Interviewer: What surface of the target does this binder cover?

Designer: The target is a bacterial YdhG-like domain-containing protein, and the site takes in one face of a helix along with neighbouring strands and loops. The binder is a nanobody. Every structure and binding effect here is a computed prediction, not a measurement.

Interviewer: The target sequence is: MPAAMREPYATPQVAAAFSAFPDAARERLLAARTLILDVARRTEGVGAIEETLKWGQPSYATPETGSGSPIRLGIPKSDQFDWALFVHCQTELTRRFAAHYPDVFTFESARALLFRADEAIPEDALRHCIAMALTYHLRR

The starting nanobody is: QLQLVESGGGLVQAGGSMRLSCAASRNIKYFYMGWHRQAPGKQRELVAKIYFRYTDYADSVKGRFTISRDNTKNTVYLQMNSLKVEDTAVYYCAAFEFNKLQWYWGQGTQVTVSS

Co-folded model of the target and the binder:
């Protein structure tokens, strides 16, 4: 499949945000976007994903069902990491991620998973973390 | 609306240094920011850009110029070292707002490098 056949961006604003990321970070952030959209389609109760920008960063929410807590993709504050997956800092998500995957992820407090562009994405673990975020309100 | 005001330009000898500042009228943390320049008779060119901590430079200035930002002051800087006569130009601060797909430009500041 040509690259033009990938999931279209929801808005030209989202497309511009992905275009602005540095090349190595952009490649990883696009891979993470693919995982988010795929997990949403495969996870019962999530429904349609809303892709927008929050503070200039791609944001993925579940407004149709209310099932999840939003996920954002972007550049972390730390200069030791290249890209990040952000969750709402008031959720228990990062604590749950650490409990399930104690040696897989690096965290920025209660708000982010931090990644380097020169490391492979731990795809199975990250899919599970995405599913936990997108179903956060379905589990008590 | 975003307003951008450049300062710090002037006359400098070749081999010298100069620091330009660009003060923004509101928070620029999430903006794609850059410095452009236009020499007499030439087209405006991108000199340096910054998005969060990521920077990139035109080949002609790599190793000599450094872009930086201070989000607490809503200010972007261009530190110019080892200046050459060819660096003589009007320098413009630019910002891109992703939510509006809109560019904002300052009025420019003249930098003149004498031999």
């Amino acid at each position: 499949m040509p690259a033009a056949m990938r999931e279209p961006y929801a808005t030209p604003q989202v497309a511009a945000a992905f275009s602005a990321f540095p090349d190595a970070a952009r490649e990883r952030l696009l891979a993470a976007r693919t995982l988010i959209l795929d997990v949403a389609r495969r996870t019962e109760g999530v429904g349609a994903i809303e892709e927008t920008l929050k503070w200039g960063q791609p944001s993925y929410a579940t407004p149709e069902t209310g099932s999840g807590s939003p996920i954002r993709l972007g550049i972390p504050k730390s200069d030791q990491f290249d890209w990040a997956l952000f969750v709402h800092c008031q959720t228990e998500l990062t604590r749950r991620f650490a409990a399930h995957y104690p040696d897989v992820f690096t965290f920025e407090s209660a708000r982010a998973l931090l990644f380097r562009a020169d490391e492979a994405i731990p795809e199975d673990a990250l899919r599970h973390c995405i599913a936990m975020a997108l179903t956060y309100h379905l589990r008590r | 609306q975003l307003q951008l005001v450049e300062s710090g330009g002037g006359l400098v000898q070749a081999g010298g240094s100069m620091r330009l500042s660009c003060a923004a009228s509101r928070n620029i943390k999430y903006f794609y920011m850059g410095w452009h320049r236009q020499a007499p008779g030439k087209q405006r060119e991108l000199v340096a850009k910054i998005y969060f901590r990521y920077t990139d430079y035109a080949d002609s200035v790599k190793g000599r110029f450094t872009i930086s930002r201070d989000n607490t002051k809503n200010t972007v800087y261009l530190q110019m070292n080892s200046l050459k006569v060819e660096d003589t130009a009007v320098y413009y601060c630019a910002a891109f707002e992703f939510n509006k797909l809109q560019w904002y430009w300052g009025q420019g500041t003249q930098v003149t490098v004498s031999s």

How are its mutants compared?

Designer: Each is made from the parent, meaning the best design so far, and judged against it. The first parent is the starting nanobody, which cannot be placed on the target with confidence. Numbering is sequential along each chain and follows no antibody scheme.

Interviewer: Does Tyr30Glu, in CDR1, bring stronger binding than the parent's?

Designer: No, predicted binding weakens. An aromatic ring gives way to a smaller, negatively charged side chain. Neither design has a reliable pose, so no particular contact explains the loss.

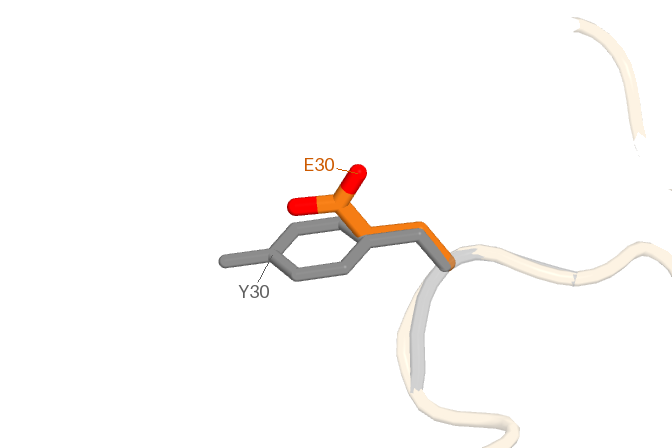
Tyr30Glu with the old binder laid onto the new pose, the old side chain gray and the new one orange; target residues, blue in close-ups, are too distant to draw. Each close-up shows one of several predicted models, with close polar atoms joined by dashes; some don't hold up in repeat predictions, and the text doesn't count them.

Interviewer: How does Tyr30Val look, together with Arg53Ser in CDR2?

Designer: Poor; modelled binding deteriorates. Valine keeps position 30 hydrophobic without the ring, while serine removes a long, positive side chain. The placement is uncertain, and either edit could be responsible.

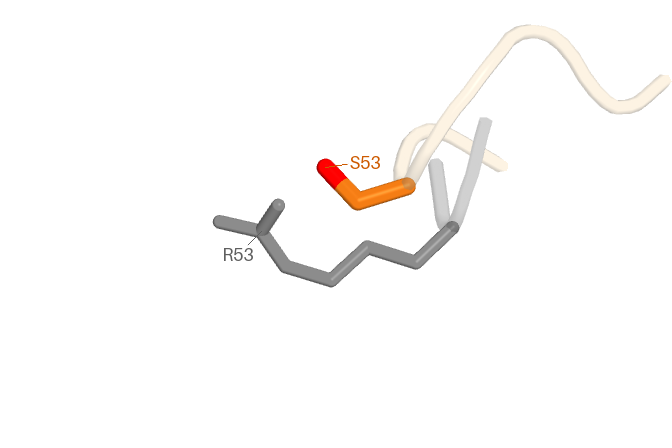
Arg53Ser, with the old binder laid onto the new pose and no target residue near enough to draw.

Interviewer: Describe how the CDR2 mutant Tyr54Trp binds compared with the parent.

Designer: It is predicted to bind more weakly. Tryptophan is still aromatic, but it is bulkier and lacks the hydroxyl. Without a dependable pose, I can't say which difference matters.

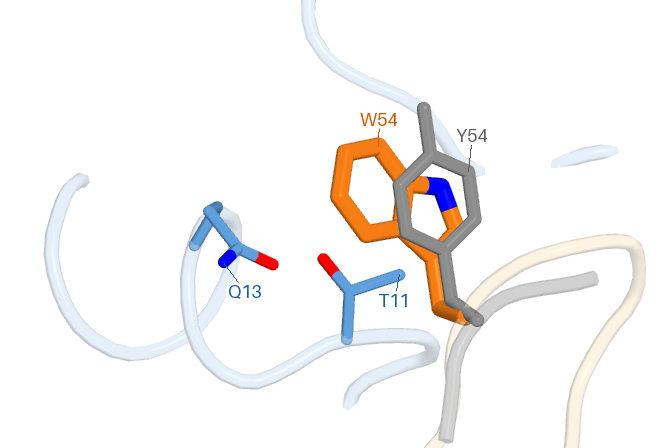
Tyr54Trp near target Thr11 and Gln13, with the old binder laid onto the new pose.

Interviewer: Does Arg53Lys strengthen binding when paired with Leu101Lys in CDR3?

Designer: No, binding is expected to weaken. Position 53 stays positive, while position 101 trades a hydrophobic side chain for a charged one. There are no trustworthy contacts to explain the result.

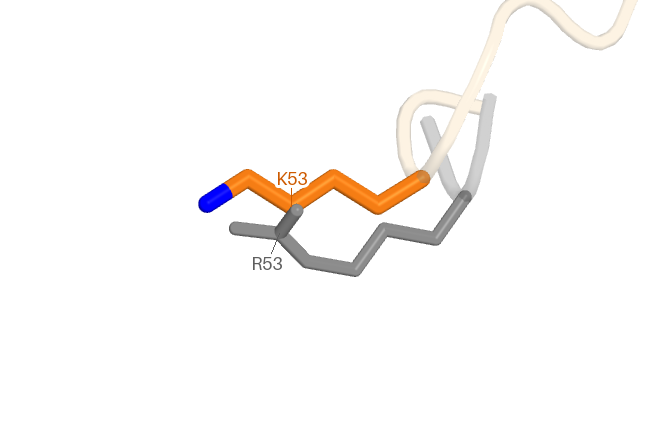
Arg53Lys, with the old binder laid onto the new pose and no target residue within drawing range.

Interviewer: How does Tyr30Asn look alongside Phe98Leu in CDR3?

Designer: Unfavorable; computed binding declines. Both positions lose an aromatic ring, and the pose stays unresolved. Every replacement of Tyr30 so far appears in a weaker mutant, though only glutamate is tested alone.

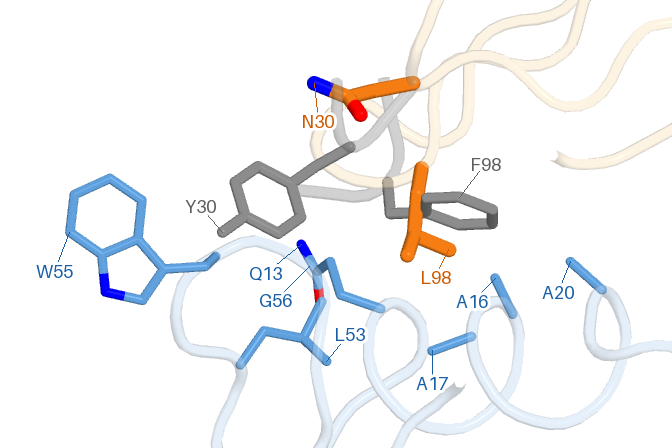
Phe98Leu and Tyr30Asn, with target residues including Ala16, Ala17, Ala20 and Trp55.

Interviewer: How does a mutant with Tyr32Trp in CDR1 and Arg53Asn compare with the parent?

Designer: It binds more weakly in the prediction. The ring at 32 grows, and position 53 becomes shorter and neutral. With no settled placement, I can't tie either change to the target.

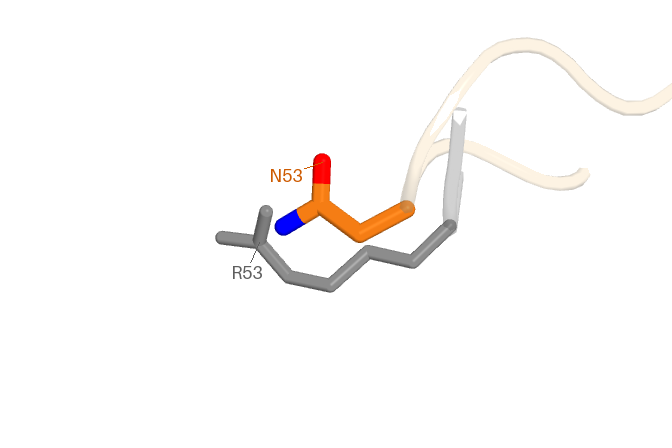
Arg53Asn, with the old binder laid onto the new pose and no target residue close enough to show.

Interviewer: Do Phe52Ile in CDR2 and Asn99Ser in CDR3 bring stronger binding?

Designer: No, predicted binding falls. A flat ring becomes a branched aliphatic group, and an amide becomes a small hydroxyl. The interface is too uncertain to supply a reason.

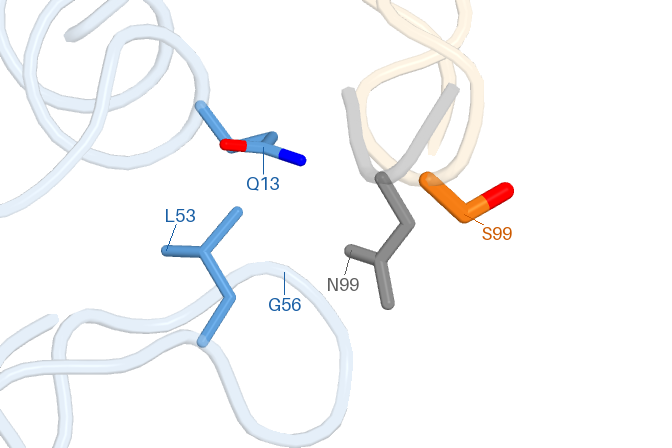
Asn99Ser with target Gln13, Leu53 and Gly56.

Interviewer: How does Leu101Thr look for binding?

Designer: Poor; modelled binding worsens. Threonine is shorter and more polar than leucine. Together with the earlier lysine mutant, this may mean that position 101 prefers a hydrophobic side chain, though neither mutant docks convincingly.

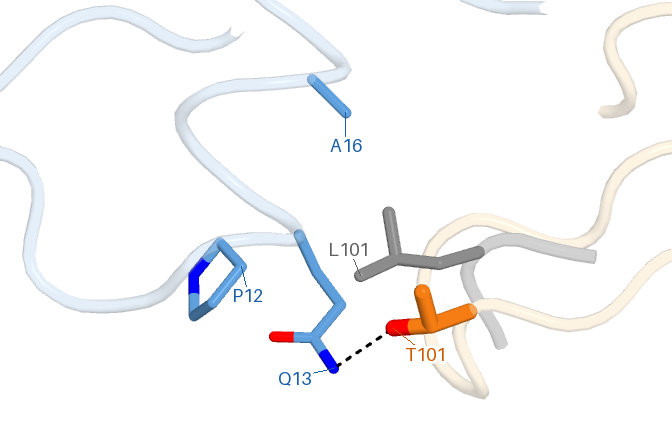
Leu101Thr with target Pro12, Gln13 and Ala16.

Interviewer: Describe how Asn99Ser binds on its own.

Designer: More weakly than the parent, by prediction. Shortening this polar side chain carries a cost even with Phe52 intact. Lost reach is a possible reason, but the pose is too doubtful to confirm it.

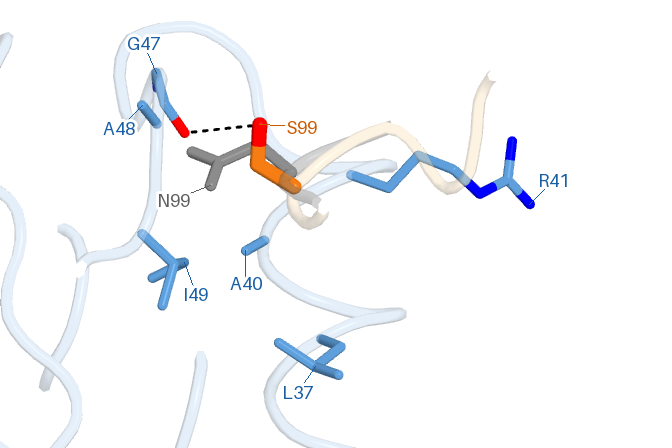
Asn99Ser near target residues including Leu37, Arg41 and Ile49, with the old binder laid onto the new pose.

Interviewer: Does Arg53Lys alone bring stronger binding?

Designer: No, computed binding weakens, again without a firm pose. Since the charge is preserved, I infer that arginine's length or its flat, hydrogen-bonding guanidinium group matters. The starting design remains the parent.

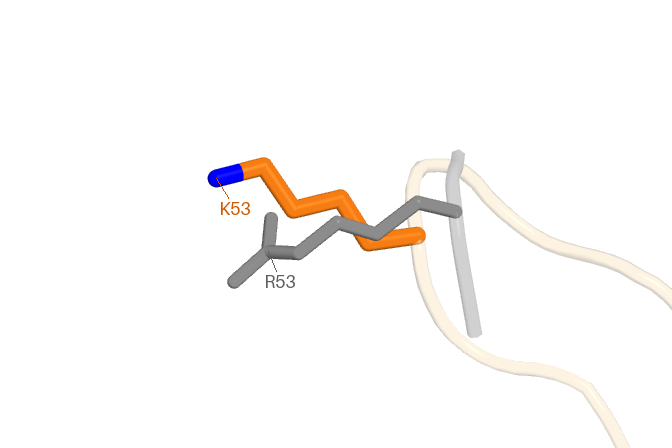
Arg53Lys alone, with the old binder laid onto the new pose and no target residue near enough to draw.

Interviewer: How does Lys29Glu, in CDR1, look for binding?

Designer: Very promising: predicted binding improves greatly, and the nanobody now has a well-defined pose. Its Glu29 only grazes target Lys77, so that contact hardly explains so large a gain. One plausible reading is that the old lysine repels Lys77, and reversing the charge lets the surrounding loops settle onto the target. This mutant becomes the parent.

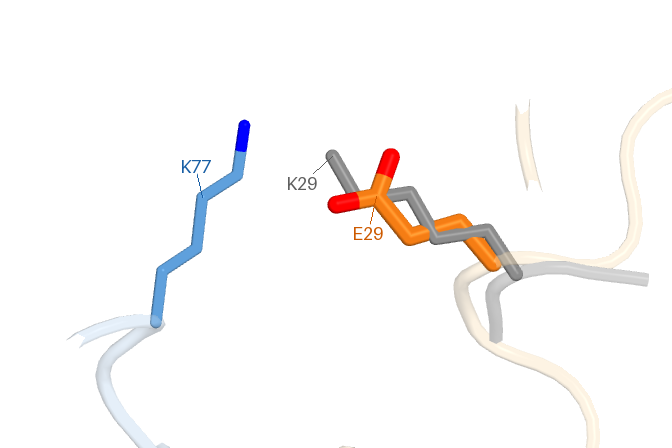
Lys29Glu with target Lys77.

Interviewer: Describe how Tyr54Met with Phe98Gly compares with that parent.

Designer: It is predicted to bind far more weakly. In the parent, Tyr54 rests against target Pro22 and Ile75, while Phe98 lies across Ala16, Ala17 and Ala20 on the target helix. Small alanines leave a shallow hydrophobic surface that suits a ring, and glycine has no side chain to cover it. The mutant loses its defined pose, although the methionine may share the blame.

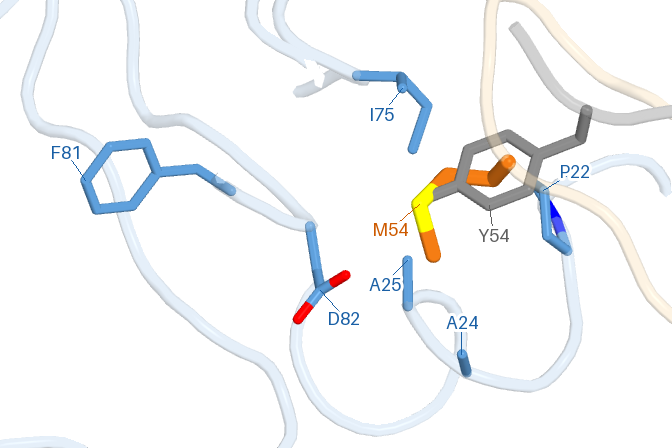
Tyr54Met with target residues including Pro22, Ile75 and Phe81.

Interviewer: Do Tyr30Ile and Tyr32Thr together strengthen binding?

Designer: No, modelled binding weakens sharply. The parent's Tyr30 leans on target Trp55 and Gln57, and its Tyr32 on target Ala20. The mutant can no longer be placed reliably. Shorter, branched side chains may fail to reach those surfaces, but this pair doesn't show which loss matters more.

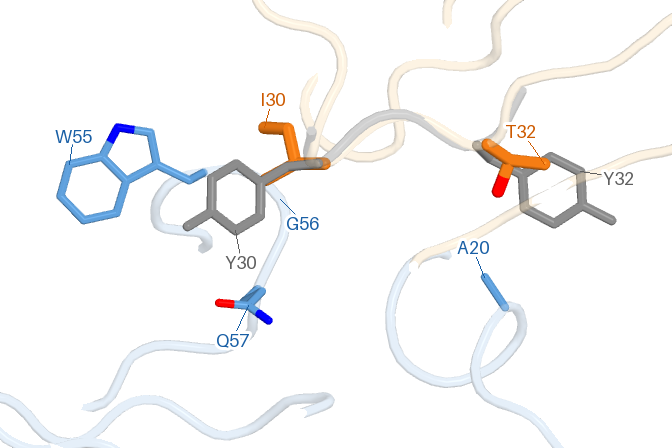
Tyr30Ile and Tyr32Thr laid onto the earlier design's pose, with target Ala20, Trp55, Gly56 and Gln57.

Interviewer: How do Phe52Tyr and Asn99Glu look?

Designer: Promising: binding is expected to improve. The parent's Phe52 sits against target Gln57 and Ile75. Tyrosine keeps the Ile75 contact and hydrogen bonds to Gln57, as its added hydroxyl allows. At 99, glutamate touches target Leu53 just as asparagine does, and adds hydrogen bonds to the backbone of target Trp55 and Gly56. A carboxylate is a good partner for exposed backbone NH groups in a loop.

Interviewer: Does anything shift elsewhere?

Designer: Binder Arg53 loses a salt bridge to target Asp82, binder Tyr54 comes off target Ile75, and binder Tyr32 eases away from target Ala20. The new hydrogen bonds seem to outweigh those losses, though neither edit can take the credit alone. Both join Glu29 in the new parent.

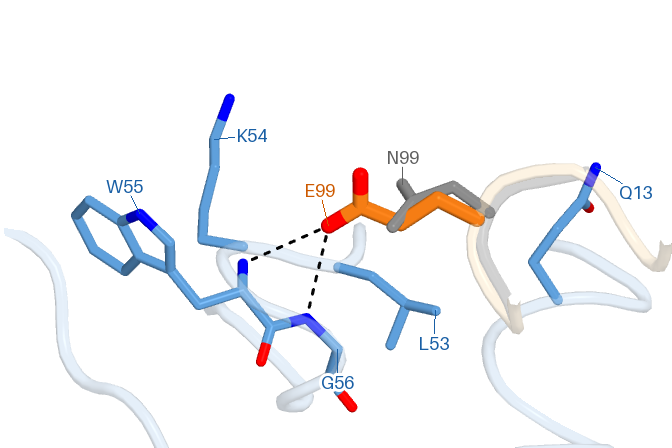
Asn99Glu with target Gln13, Leu53, Lys54, Trp55 and Gly56.

Interviewer: Describe how Tyr32Ile with Tyr52Pro binds.

Designer: Far more weakly than the parent, in the prediction, and with no dependable pose. The parent's Tyr32 only brushes target Ala20, whereas its Tyr52 bonds to target Gln57 and covers Ile75. Proline removes both the aromatic ring and the hydroxyl and constrains the backbone, making it the likelier culprit, though this pair cannot establish that.

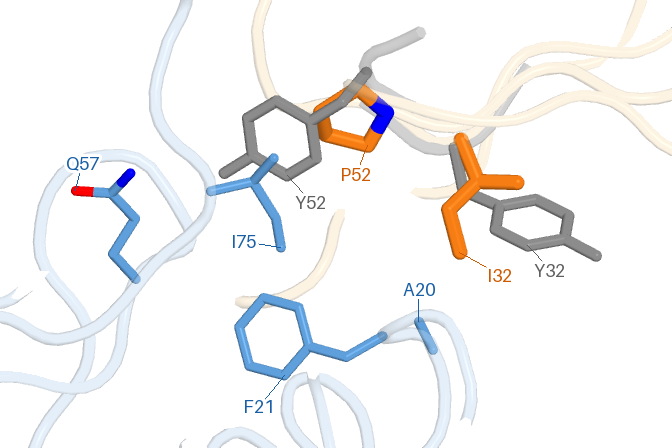
Tyr52Pro and Tyr32Ile laid onto the earlier design's pose, with target Ala20, Phe21, Gln57 and Ile75.

Interviewer: Does Tyr51Ile in CDR2, combined with Phe98Tyr, bring stronger binding?

Designer: No, computed binding drops steeply, and the placement becomes uncertain. In the parent, Tyr51 presses against target Ala20 and Phe21, while Phe98 covers the helix alanines. Isoleucine may leave a gap at 51, or the new hydroxyl at 98 may sit badly on a nonpolar patch. The two effects can't be separated.

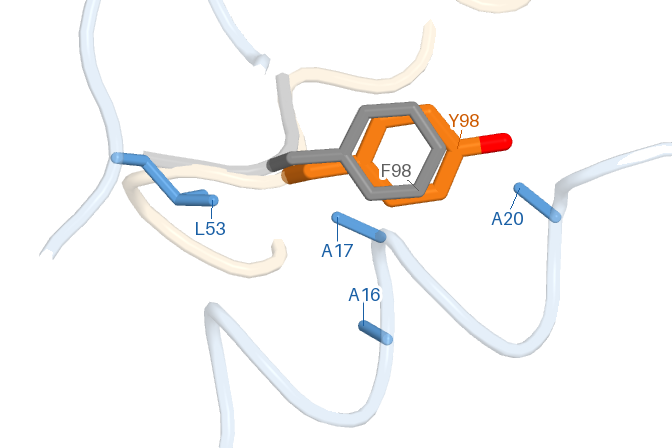
Phe98Tyr with target Ala16, Ala17, Ala20 and Leu53.

Interviewer: How does Phe98Met look by itself?

Designer: Very poor; predicted binding deteriorates greatly. Methionine meets the same target residues, Ala16, Ala17 and Ala20, and binder Tyr32 even settles back against Ala20, so the contacts don't explain the loss. I infer that a rigid, flat ring fits this helix face better than a flexible chain, even a hydrophobic one. The parent keeps Phe98.

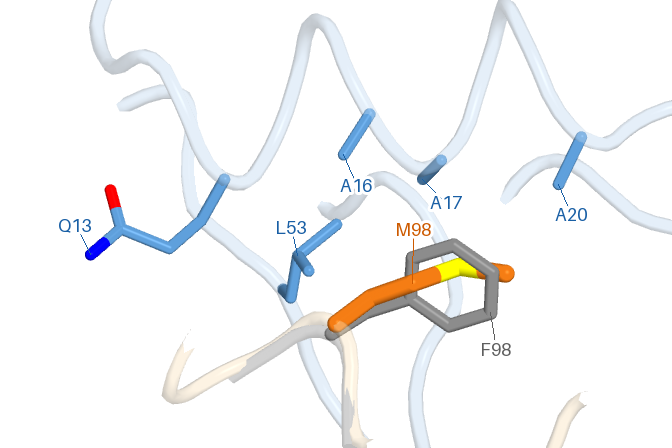
Phe98Met with target Gln13, Ala16, Ala17, Ala20 and Leu53.

Interviewer: Describe how Tyr32Ile alone compares with the parent.

Designer: It is predicted to bind more tightly, and the edit is kept. Both tyrosine and isoleucine just skim target Ala20, so no new contact accounts for the gain. A compact hydrophobic side chain might leave neighbouring binder residues better placed. This also points to proline as the problem in the earlier pairing with Tyr52Pro, and shows how a useful edit can be masked by its partner.

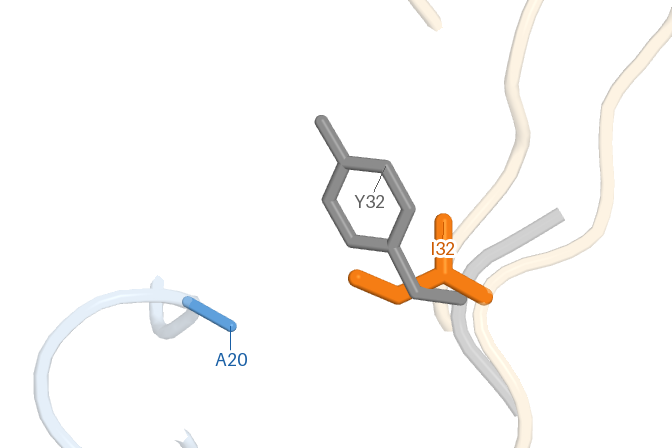
Tyr32Ile with target Ala20.

Interviewer: Which design ranks best overall?

Designer: The one carrying Lys29Glu, Tyr32Ile, Phe52Tyr and Asn99Glu. Its predicted binding is far better than the starting design's, and its interface is modelled with confidence.

Its sequence is: QLQLVESGGGLVQAGGSMRLSCAASRNIEYFIMGWHRQAPGKQRELVAKIYYRYTDYADSVKGRFTISRDNTKNTVYLQMNSLKVEDTAVYYCAAFEFEKLQWYWGQGTQVTVSS

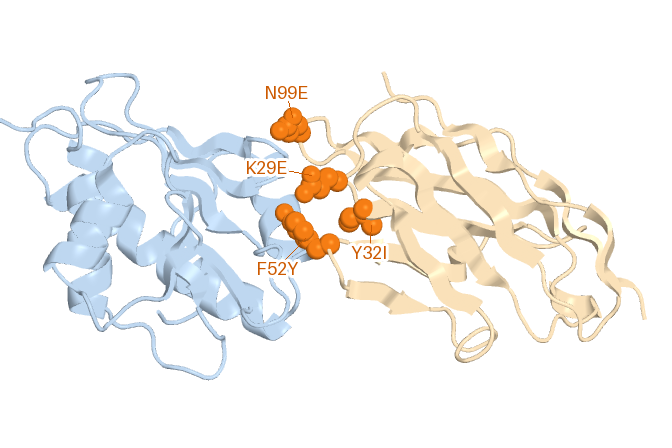
The whole final complex, with the target pale blue, the binder pale orange and the side chains that differ from the start as orange spheres.

Interviewer: What does this target want from a binder?

Designer: The predictions favor hydrophobic cover for the helix and hydrogen bonds to the nearby strands and loops. In CDR3, that means phenylalanine at 98 over target Ala16, Ala17 and Ala20, and leucine at 101 against target Pro12 and Gln13. Glutamate at 99 lies along target Leu53 and reaches the backbone of Trp55 and Gly56. It is favored jointly with tyrosine at 52 in CDR2, which bonds to target Gln57 and rests on Ile75.

Elsewhere in CDR2, the best design keeps Tyr51 on target Ala20 and Tyr54 on target Pro22. Its Arg53 lies against target Asp79 and hydrogen bonds to the backbone of Pro76 and Phe81. In CDR1, the predictions favor glutamate at 29 near target Lys77, tyrosine at 30 against target Trp55, and isoleucine over tyrosine at 32.

Single edits argue most strongly against lysine at 29 and methionine at 98. On the uncertainly placed starting design, they also disfavor glutamate at 30, lysine at 53, tryptophan at 54, serine at 99 and threonine at 101. Proline at 52 looks harmful too, by inference from a paired edit. At positions 53, 54 and 98, even a side chain of the same broad chemical class lowers predicted binding, which suggests that this surface needs a match in shape as well as chemistry.